# Substitutions in a minibinder against an Albibacterium LTXXQ motif family protein

Target, an LTXXQ motif family protein from Albibacterium: MRQLYITFCFIVFSCFPILAQDNKEQFERIETAKVAFISNRLDLSPQEAQKFFPIYNQYQREIVNIIRKKRPARSSGPGSMNALDFDSDILACKKKYLEKFKAVIPSAKAVKFFDVERDFRDQLFRELESRSRDRRQ

Starting minibinder: DEVIDDYINFKILAAIARVLDKDPNNVEEARRIIREYPDLLSPESREALQKFEENPGTLTDPKLRSMLESGRIIADL

Computed backbone of the complex, before any changes:
């Protein structure tokens, strides 16, 4: 329990320079939930989690950097990218980190990671839709 | 519950950011989004967006720009 919180604090701290200070607490809560969800769904032991999550942090930083390059149509100069280049960079990043995850956790768990990441987003989206329906009633 | 509230806050910020990225002068569409979900924004987001509603020139404010950027990132993760 305490070691998982220490790992999470490190993860959030590593992402901090990329994200805005004003949403710090909200980001920390979302990332805490995501880390717990991934660890549970992959059935990571404490030893596996200790090796996995530093690499996950590197993966998150790289994904964020790719998302930043996709940004606004007004910035369609040399530093921005089209949709095909964005998808290509995301896929290349995911393939690279799949191999890095396989190096530190069993391959059966590593191959599930990207599905688990998608499942987390899908769960949040379904809960958002449910709250939107309940509010209208 | 808190995690869902945070996610909703970022989705609303992302929607506002998309509107303003297409046209920084489309203040009315941004206001409509803000007023459609008044109780779903965090206090920090509501305060910054209220200042923007009163004076659209505050769109250059680093705090507001940081909030919109965070929304874009979280919504796309």
């Amino acid at each position: 329990m305490r070691q998982l919180y220490i790992t999470f604090c490190f993860i959030v701290f590593s992402c901090f320079p990329i994200l805005a200070q004003d949403n710090k607490e909200q980001f920390e809560r979302i990332e805490t939930a995501k880390v717990a969800f991934i660890s549970n769904r992959l059935d990571l032991s404490p030893q596996e989690a200790q090796k996995f999550f530093p690499i996950y942090n590197q993966y998150q930083r790289e994904i964020v950097n790719i998302i930043r390059k996709k940004r606004p149509a007004r910035s369609s100069g040399p530093g921005s990218m089209n949709a095909l280049d964005f998808d290509s960079d995301i896929l290349a990043c995911k393939k690279k980190y799949l191999e890095k995850f396989k190096a530190v956790i069993p391959s059966a768990k590593a191959v599930k990671f990207f599905d688990v990441e998608r499942d987390f987003r899908d769960q949040l989206f379904r809960e958002l839709e449910s709250r939107s329906r309940d509010r209208r009633q | 519950d808190e995690v869902i509230d945070d996610y909703i806050n970022f989705k609303i910020l992302a929607a506002i950011a998309r509107v303003l990225d297409k046209d920084p002068n489309n203040v009315e569409e941004a206001r409509r989004i803000i007023r459609e979900y008044p109780d779903l924004l965090s206090p920090e987001s509501r305060e910054a967006l209220q200042k923007f509603e009163e004076n659209p020139g505050t769109l250059t404010d680093p705090k507001l720009r940081s909030m919109l950027e965070s929304g874009r990132i979280i919504a796309d993760l």

All structures and effects on binding below were computed, reflecting a prediction model's judgment of the interface rather than any measurement.

## Helix 1 and the binder's far end

With p.Ile4Phe/p.Phe10Val/p.Leu13Tyr, predicted affinity fell relative to the starting design, which remained the template. The binder's Ile4 had rested against target Leu124, Glu127 and Arg131, its Phe10 against target Asn23, Gln26 and Ile30, while its Leu13 only grazed target Asn23. The candidate could not be docked reliably, so crowding at position 4 and lost bulk at position 10 remained only possible explanations.

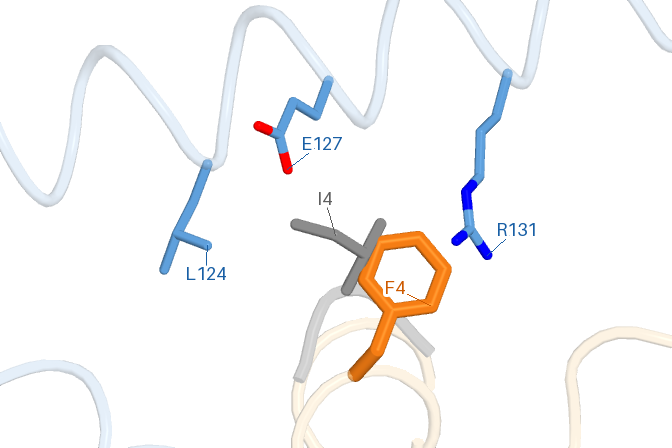
Binder p.Ile4Phe laid onto the earlier pose, with the old side chain gray, the new one orange, and target Leu124, Glu127 and Arg131 blue. Only one of the repeated predictions is pictured each time, with dashes for its possible hydrogen bonds; the text goes by what most predictions agree on, which may be fewer bonds.

The pair p.Lys11Glu/p.Leu77His was expected to hurt and was dropped. The binder's Lys11 had lain against target Leu128, and its terminal Leu77 against target Ile67, with a backbone hydrogen bond to target Arg121. Both substitutions put more polar groups near hydrophobic surface, but no dependable pose emerged to show whether that mattered.

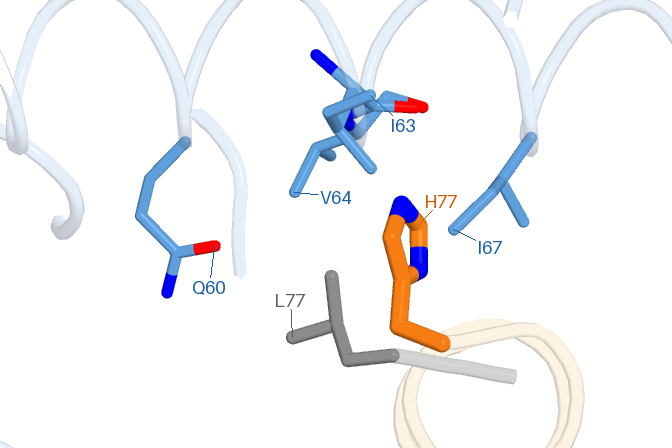
Binder p.Leu77His laid onto the earlier pose, beside target Gln60, Ile63, Val64 and Ile67.

Predicted affinity declined with p.Phe10His/p.Glu44Gln/p.Asp76Ser, leaving the template unchanged. Histidine offered a more polar ring where Phe10 had met target Ile30. The binder's Glu44 had only brushed target Asp22 and Gln26, and its Asp76 had leaned on target Ile67. The candidate's placement was too uncertain to single out a cause.

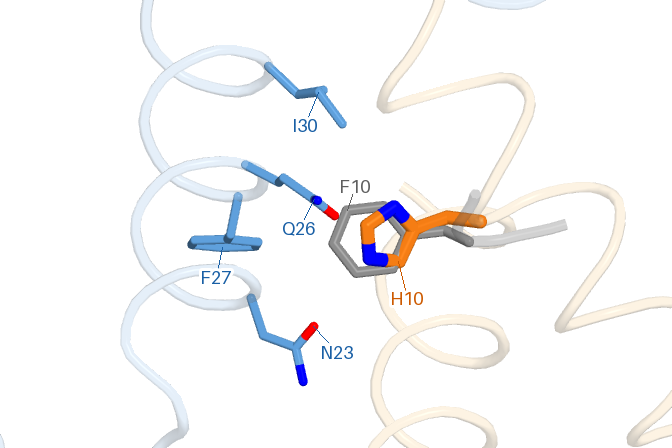
Binder p.Phe10His with target Asn23, Gln26, Phe27 and Ile30.

## Helix 2 and the neighboring contacts of helix 1

The single substitution p.Pro38Gly raised predicted affinity, and this candidate became the template. Neither proline nor glycine at this helix 2 position held a steady contact with the target, but the adjacent Asp39 gained a salt bridge to target Arg135. Removing proline's rigid ring may have let the backbone bring the carboxylate into reach.

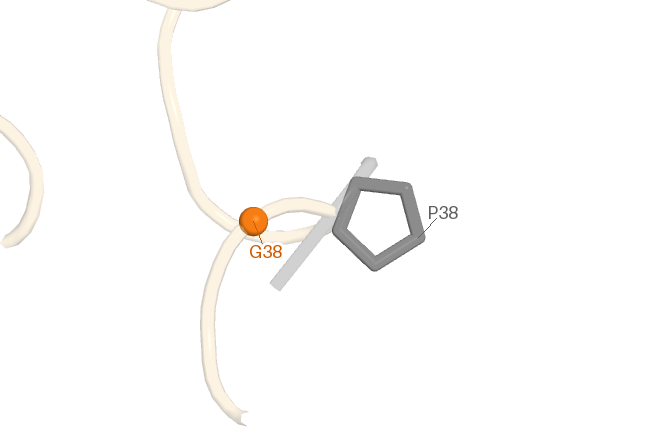
Binder p.Pro38Gly, with no target residue close enough to be drawn.

For p.Asp6Asn/p.Leu40Met, predicted affinity fell steeply, and neither substitution was kept. The binder's Asp6 had formed a salt bridge with target Arg29, hydrogen-bonded to target Gln26 and touched target Ile30; its Leu40 had rested on target Arg135. Asparagine lacks the charge for that bridge, a plausible cost, although the candidate had no trustworthy pose and methionine may have contributed.

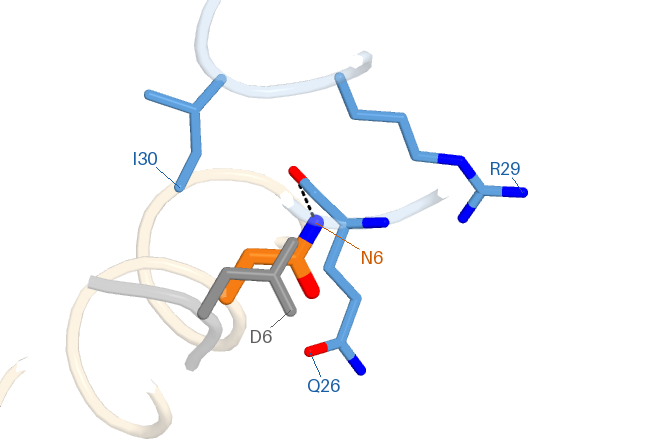
Binder p.Asp6Asn with target Gln26, Arg29 and Ile30.

The combination p.Tyr7Phe/p.Phe10Leu/p.Ser66Gln was expected to help and was adopted as the template. The binder's Tyr7 had contacted target Leu124, whereas Phe7 also reached Phe125 and Leu128, suggesting that a ring without the hydroxyl suited this hydrophobic patch. Leu10 kept only target Phe27 from the broader footprint of Phe10. In helix 5, Gln66 met target Leu19 and Ala20, where serine had made no lasting contact.

Nearby, the binder's Glu69 lost its salt bridge to target Arg68 and settled against target Leu19, while Ser70 gained target Asn23. Helix 5 also lost contacts with target Ile63 and Val64, and the binder's Glu44 came near the like charge of target Asp22. No one substitution could be credited with the net gain.

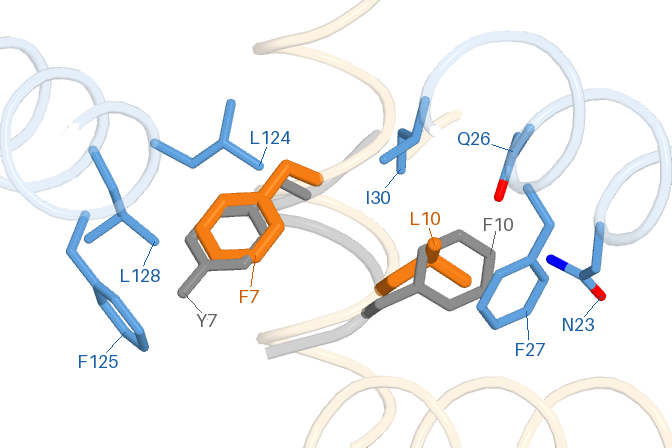
Binder p.Phe10Leu and p.Tyr7Phe with target Asn23, Gln26, Phe27, Ile30, Leu124, Phe125 and Leu128.

Predicted affinity rose with p.Asp1Ser/p.Ile4Val, making this candidate the template. The binder's Asp1 had scarcely reached target Arg131, whereas Ser1 made a backbone hydrogen bond to it. Val4 preserved isoleucine's contacts with target Glu127 and Arg131. Smaller side chains may have helped the N-terminus settle, though the two were not tested apart.

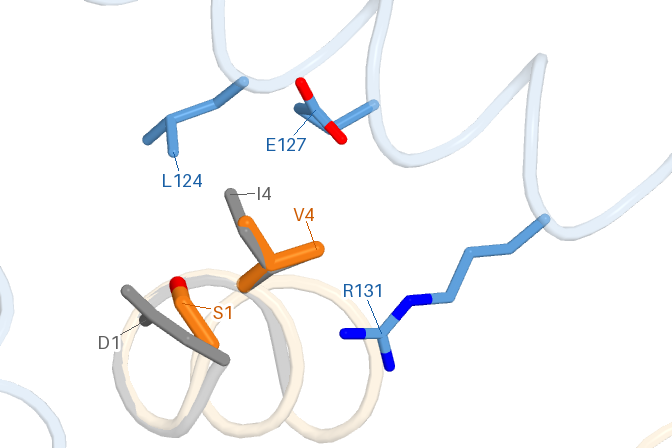
Binder p.Ile4Val and p.Asp1Ser with target Leu124, Glu127 and Arg131.

## Around target Arg135

The pair p.Ile16Val/p.Asp39Ala lowered predicted affinity and was set aside. Binder position 16 had no stable target contact with either side chain. Alanine at position 39 gave up the salt bridge to target Arg135, and Ser1 lost its hydrogen bond to target Arg131. The missing charge seemed the likelier cause.

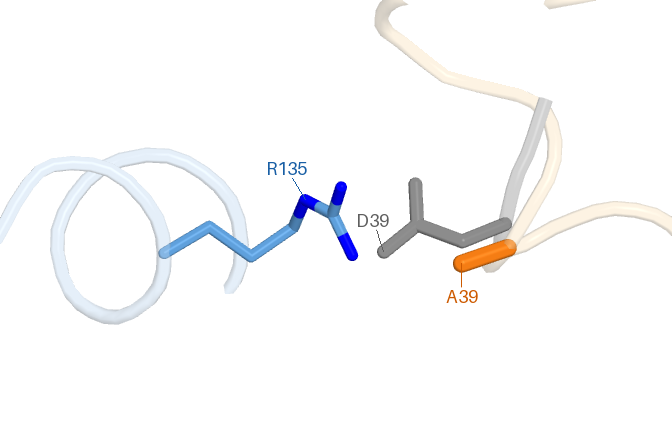
Binder p.Asp39Ala with target Arg135.

On its own, p.Asp39Glu was expected to hurt, so the template kept aspartate. Glutamate carried the same charge but hardly touched target Arg135, and the salt bridge disappeared. Its extra methylene presumably misplaced the carboxylate, indicating that length mattered here as well as charge.

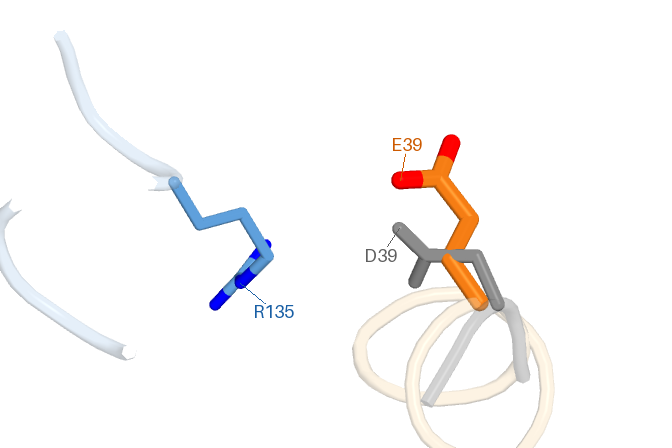
Binder p.Asp39Glu with target Arg135.

## Helix 5 and target Leu19, Asn23 and Phe27

Predicted affinity dropped sharply with p.Asp39Ala/p.Glu44Asp/p.Ser70Met, which was discarded. Ala39 had no steady contact with target Arg135, and Asp44 withdrew from target Asp22. The binder's Ser70 had nestled against target Leu19, Asn23 and Phe27; Met70 lost Leu19, as did its neighbors Gln66 and Glu69. Glu69 regained the salt bridge to target Arg68. The bulkier methionine may have displaced helix 5, compounding the loss at position 39.

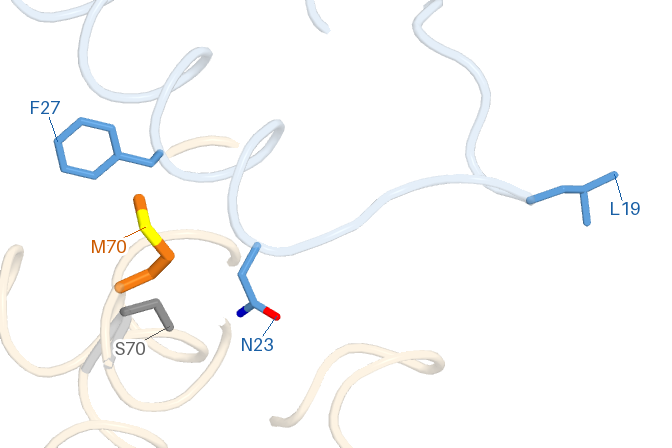
Binder p.Ser70Met with target Leu19, Asn23 and Phe27.

The candidate p.Glu2Gln/p.Met67Gln/p.Ser70Met was expected to hurt badly, and the template stood. Gln2 stayed against target Arg29 but lacked glutamate's salt bridge. Gln67 hydrogen-bonded to target Asn23, which methionine had only skimmed, while Met70 retained just target Phe27. The binder's Leu10 lost Phe27 and its Gln66 lost target Ile18. The recurring retreat from target Leu19 suggested that position 70 had little room, though methionine was never tested alone.

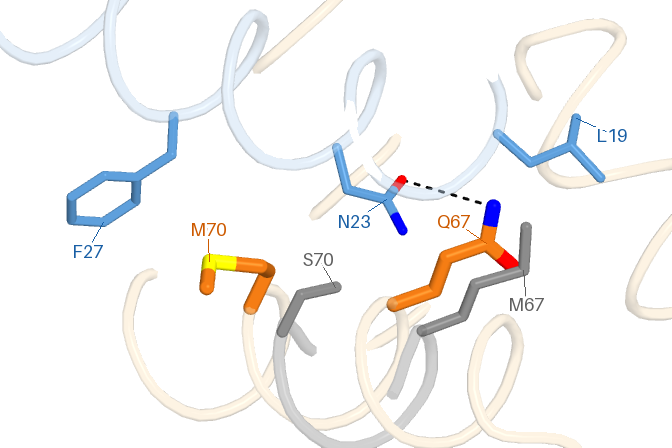
Binder p.Ser70Met and p.Met67Gln with target Leu19, Asn23 and Phe27.

## The hydrophobic patches at target Phe27 and Phe125

Predicted affinity was essentially unchanged by p.Lys11Val/p.Glu44Asp/p.Ile74Gln, and the template was retained. Val11 touched target Phe125 and Leu128 as lysine had, implying that lysine's hydrocarbon stem supplied that contact. Asp44 remained near the like charge of target Asp22, and Gln74 met target Ile30 in place of Phe27. The binder's Phe7 lost target Leu128 and Ser1 lost its hydrogen bond, so these changes were either minor or offset.

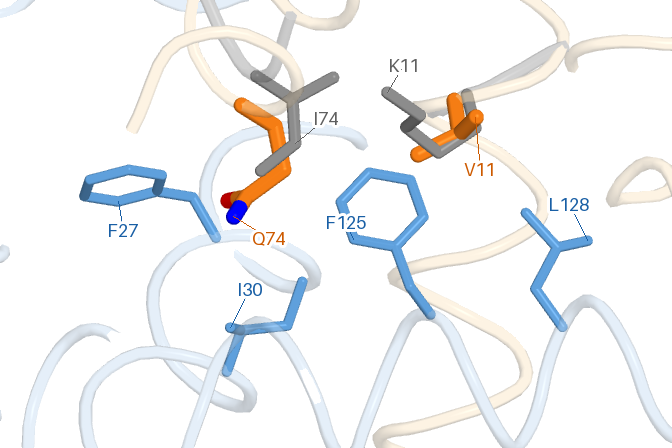
Binder p.Lys11Val and p.Ile74Gln with target Phe27, Ile30, Phe125 and Leu128.

With p.Leu10Ile/p.Lys11Arg/p.Ile74Val, predicted affinity fell a long way, and nothing was carried forward. The binder's Leu10 and Ile74 had both rested on target Phe27, and its Lys11 on target Phe125 and Leu128. Although each substitution looked conservative, no reliable pose was found. Altering both Phe27 partners together, or adding arginine's broad charged head, might have disturbed the fit.

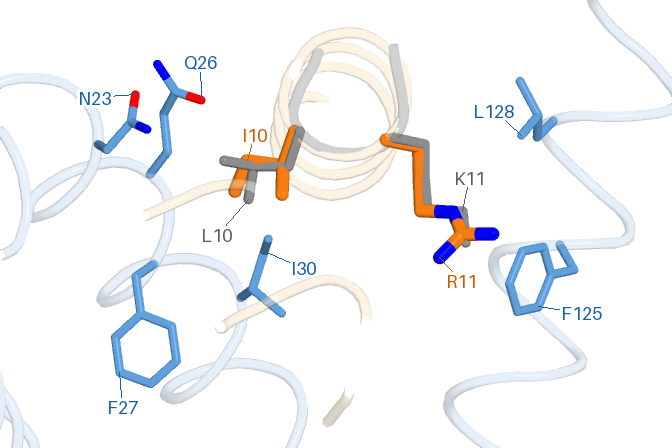
Binder p.Leu10Ile and p.Lys11Arg with target Asn23, Gln26, Phe27, Ile30, Phe125 and Leu128.

The pair p.Leu10Thr/p.Lys22Arg was expected to do considerable harm and was not kept. The short, polar Thr10 left target Phe27 and merely grazed target Gln26. Arg22 made a backbone hydrogen bond with target Arg74, which lysine had hardly reached, but the binder's Glu2 lost its salt bridge to target Arg29 and Ser1 its bond to target Arg131. Helix 1 appeared to need a longer hydrophobic side chain at position 10.

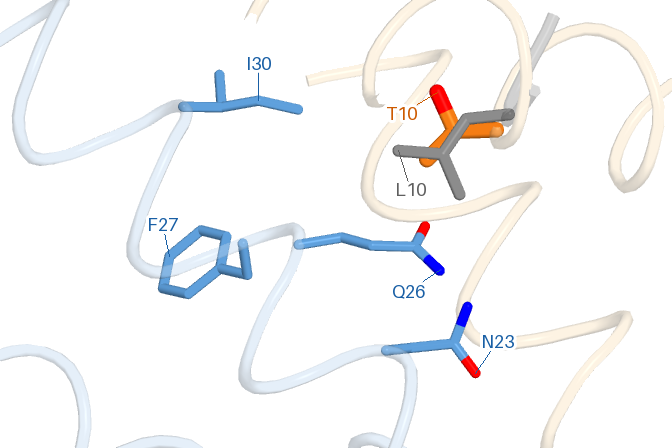
Binder p.Leu10Thr with target Asn23, Gln26, Phe27 and Ile30.

A large fall in predicted affinity followed p.Phe7Ala/p.Asp21Val/p.Glu44His, so the template stayed. Ala7 kept target Leu124 but lost Phe125 and Leu128, and the binder's Leu10 came off target Phe27. Val21 met target Pro72, where aspartate had brushed target Arg74, and His44 replaced a like-charge pairing with a hydrogen bond to target Asp22. These peripheral gains probably could not make up for the missing aromatic ring.

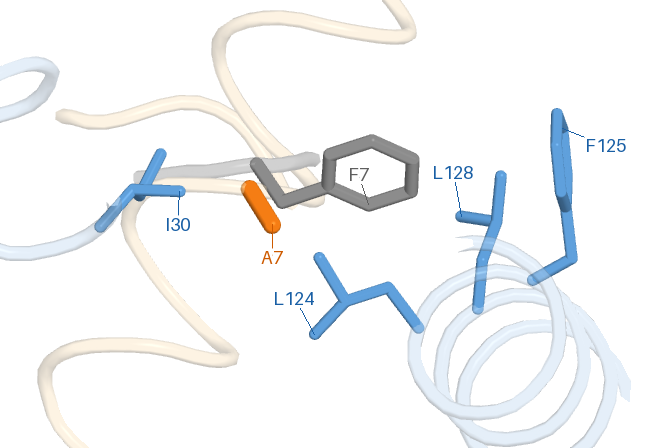
Binder p.Phe7Ala with target Ile30, Leu124, Phe125 and Leu128.

## The margins near target Asn23

Predicted affinity fell heavily with p.Ala15Glu/p.Met67Gln, and the candidate was dropped. The binder's Ala15 had no persistent target contact, its Met67 only skimmed target Asn23, and the candidate's pose was unreliable. The contacts did not explain the result; an effect on the binder's own fold was possible.

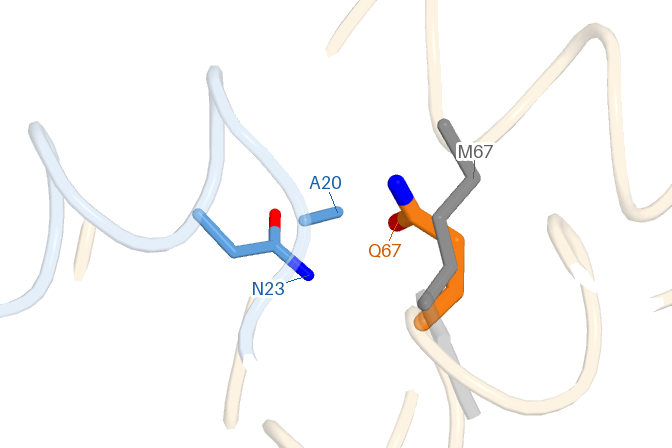
Binder p.Met67Gln with target Ala20 and Asn23.

## The resulting interface

The best design was the template carrying p.Asp1Ser/p.Ile4Val/p.Tyr7Phe/p.Phe10Leu/p.Pro38Gly/p.Ser66Gln. Its predicted affinity was far above that of the starting design, and its interface was modelled with confidence.

Final minibinder: SEVVDDFINLKILAAIARVLDKDPNNVEEARRIIREYGDLLSPESREALQKFEENPGTLTDPKLRQMLESGRIIADL

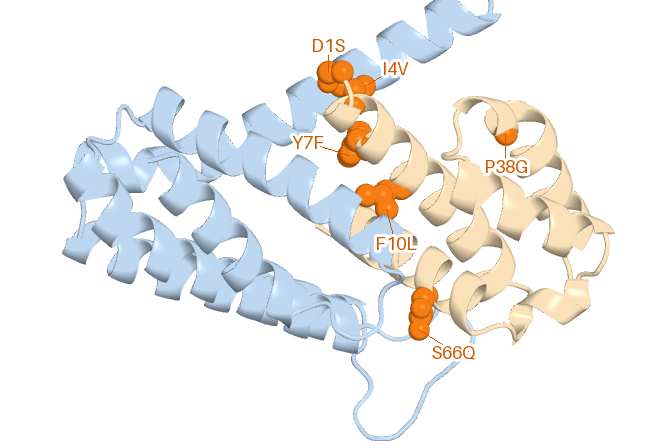
The final complex, with the target pale blue, the binder pale orange, and side chains that differ from the start as orange spheres.

The predictions favored a hydrophobic face on helix 1, with binder Phe7 against target Leu124, Phe125 and Leu128, Leu10 against target Phe27, and a hydrocarbon surface from lysine or valine at position 11. Acidic side chains flanked this face, with binder Glu2 and Asp6 paired to target Arg29, and Asp5 to target Arg131, where the small Ser1 and Val4 also fitted. Helix 5 covered target Leu19 and its neighbors with Gln66 and a compact Ser70, while Ile73 and Ile74 met target Phe27. The clearest preferences, each tested alone, were glycine over proline at binder position 38 and aspartate over glutamate at position 39, facing target Arg135.

The predictions disfavored candidates that neutralized binder positions 2, 6 or 39, removed the ring at 7, put a β-branched or polar residue at 10, or introduced glutamine at 67 or methionine at 70. Those warnings all came from combined substitutions and were less certain, but together they suggested that this target rewarded close hydrophobic fit and well-placed acids more than added contacts at its edges.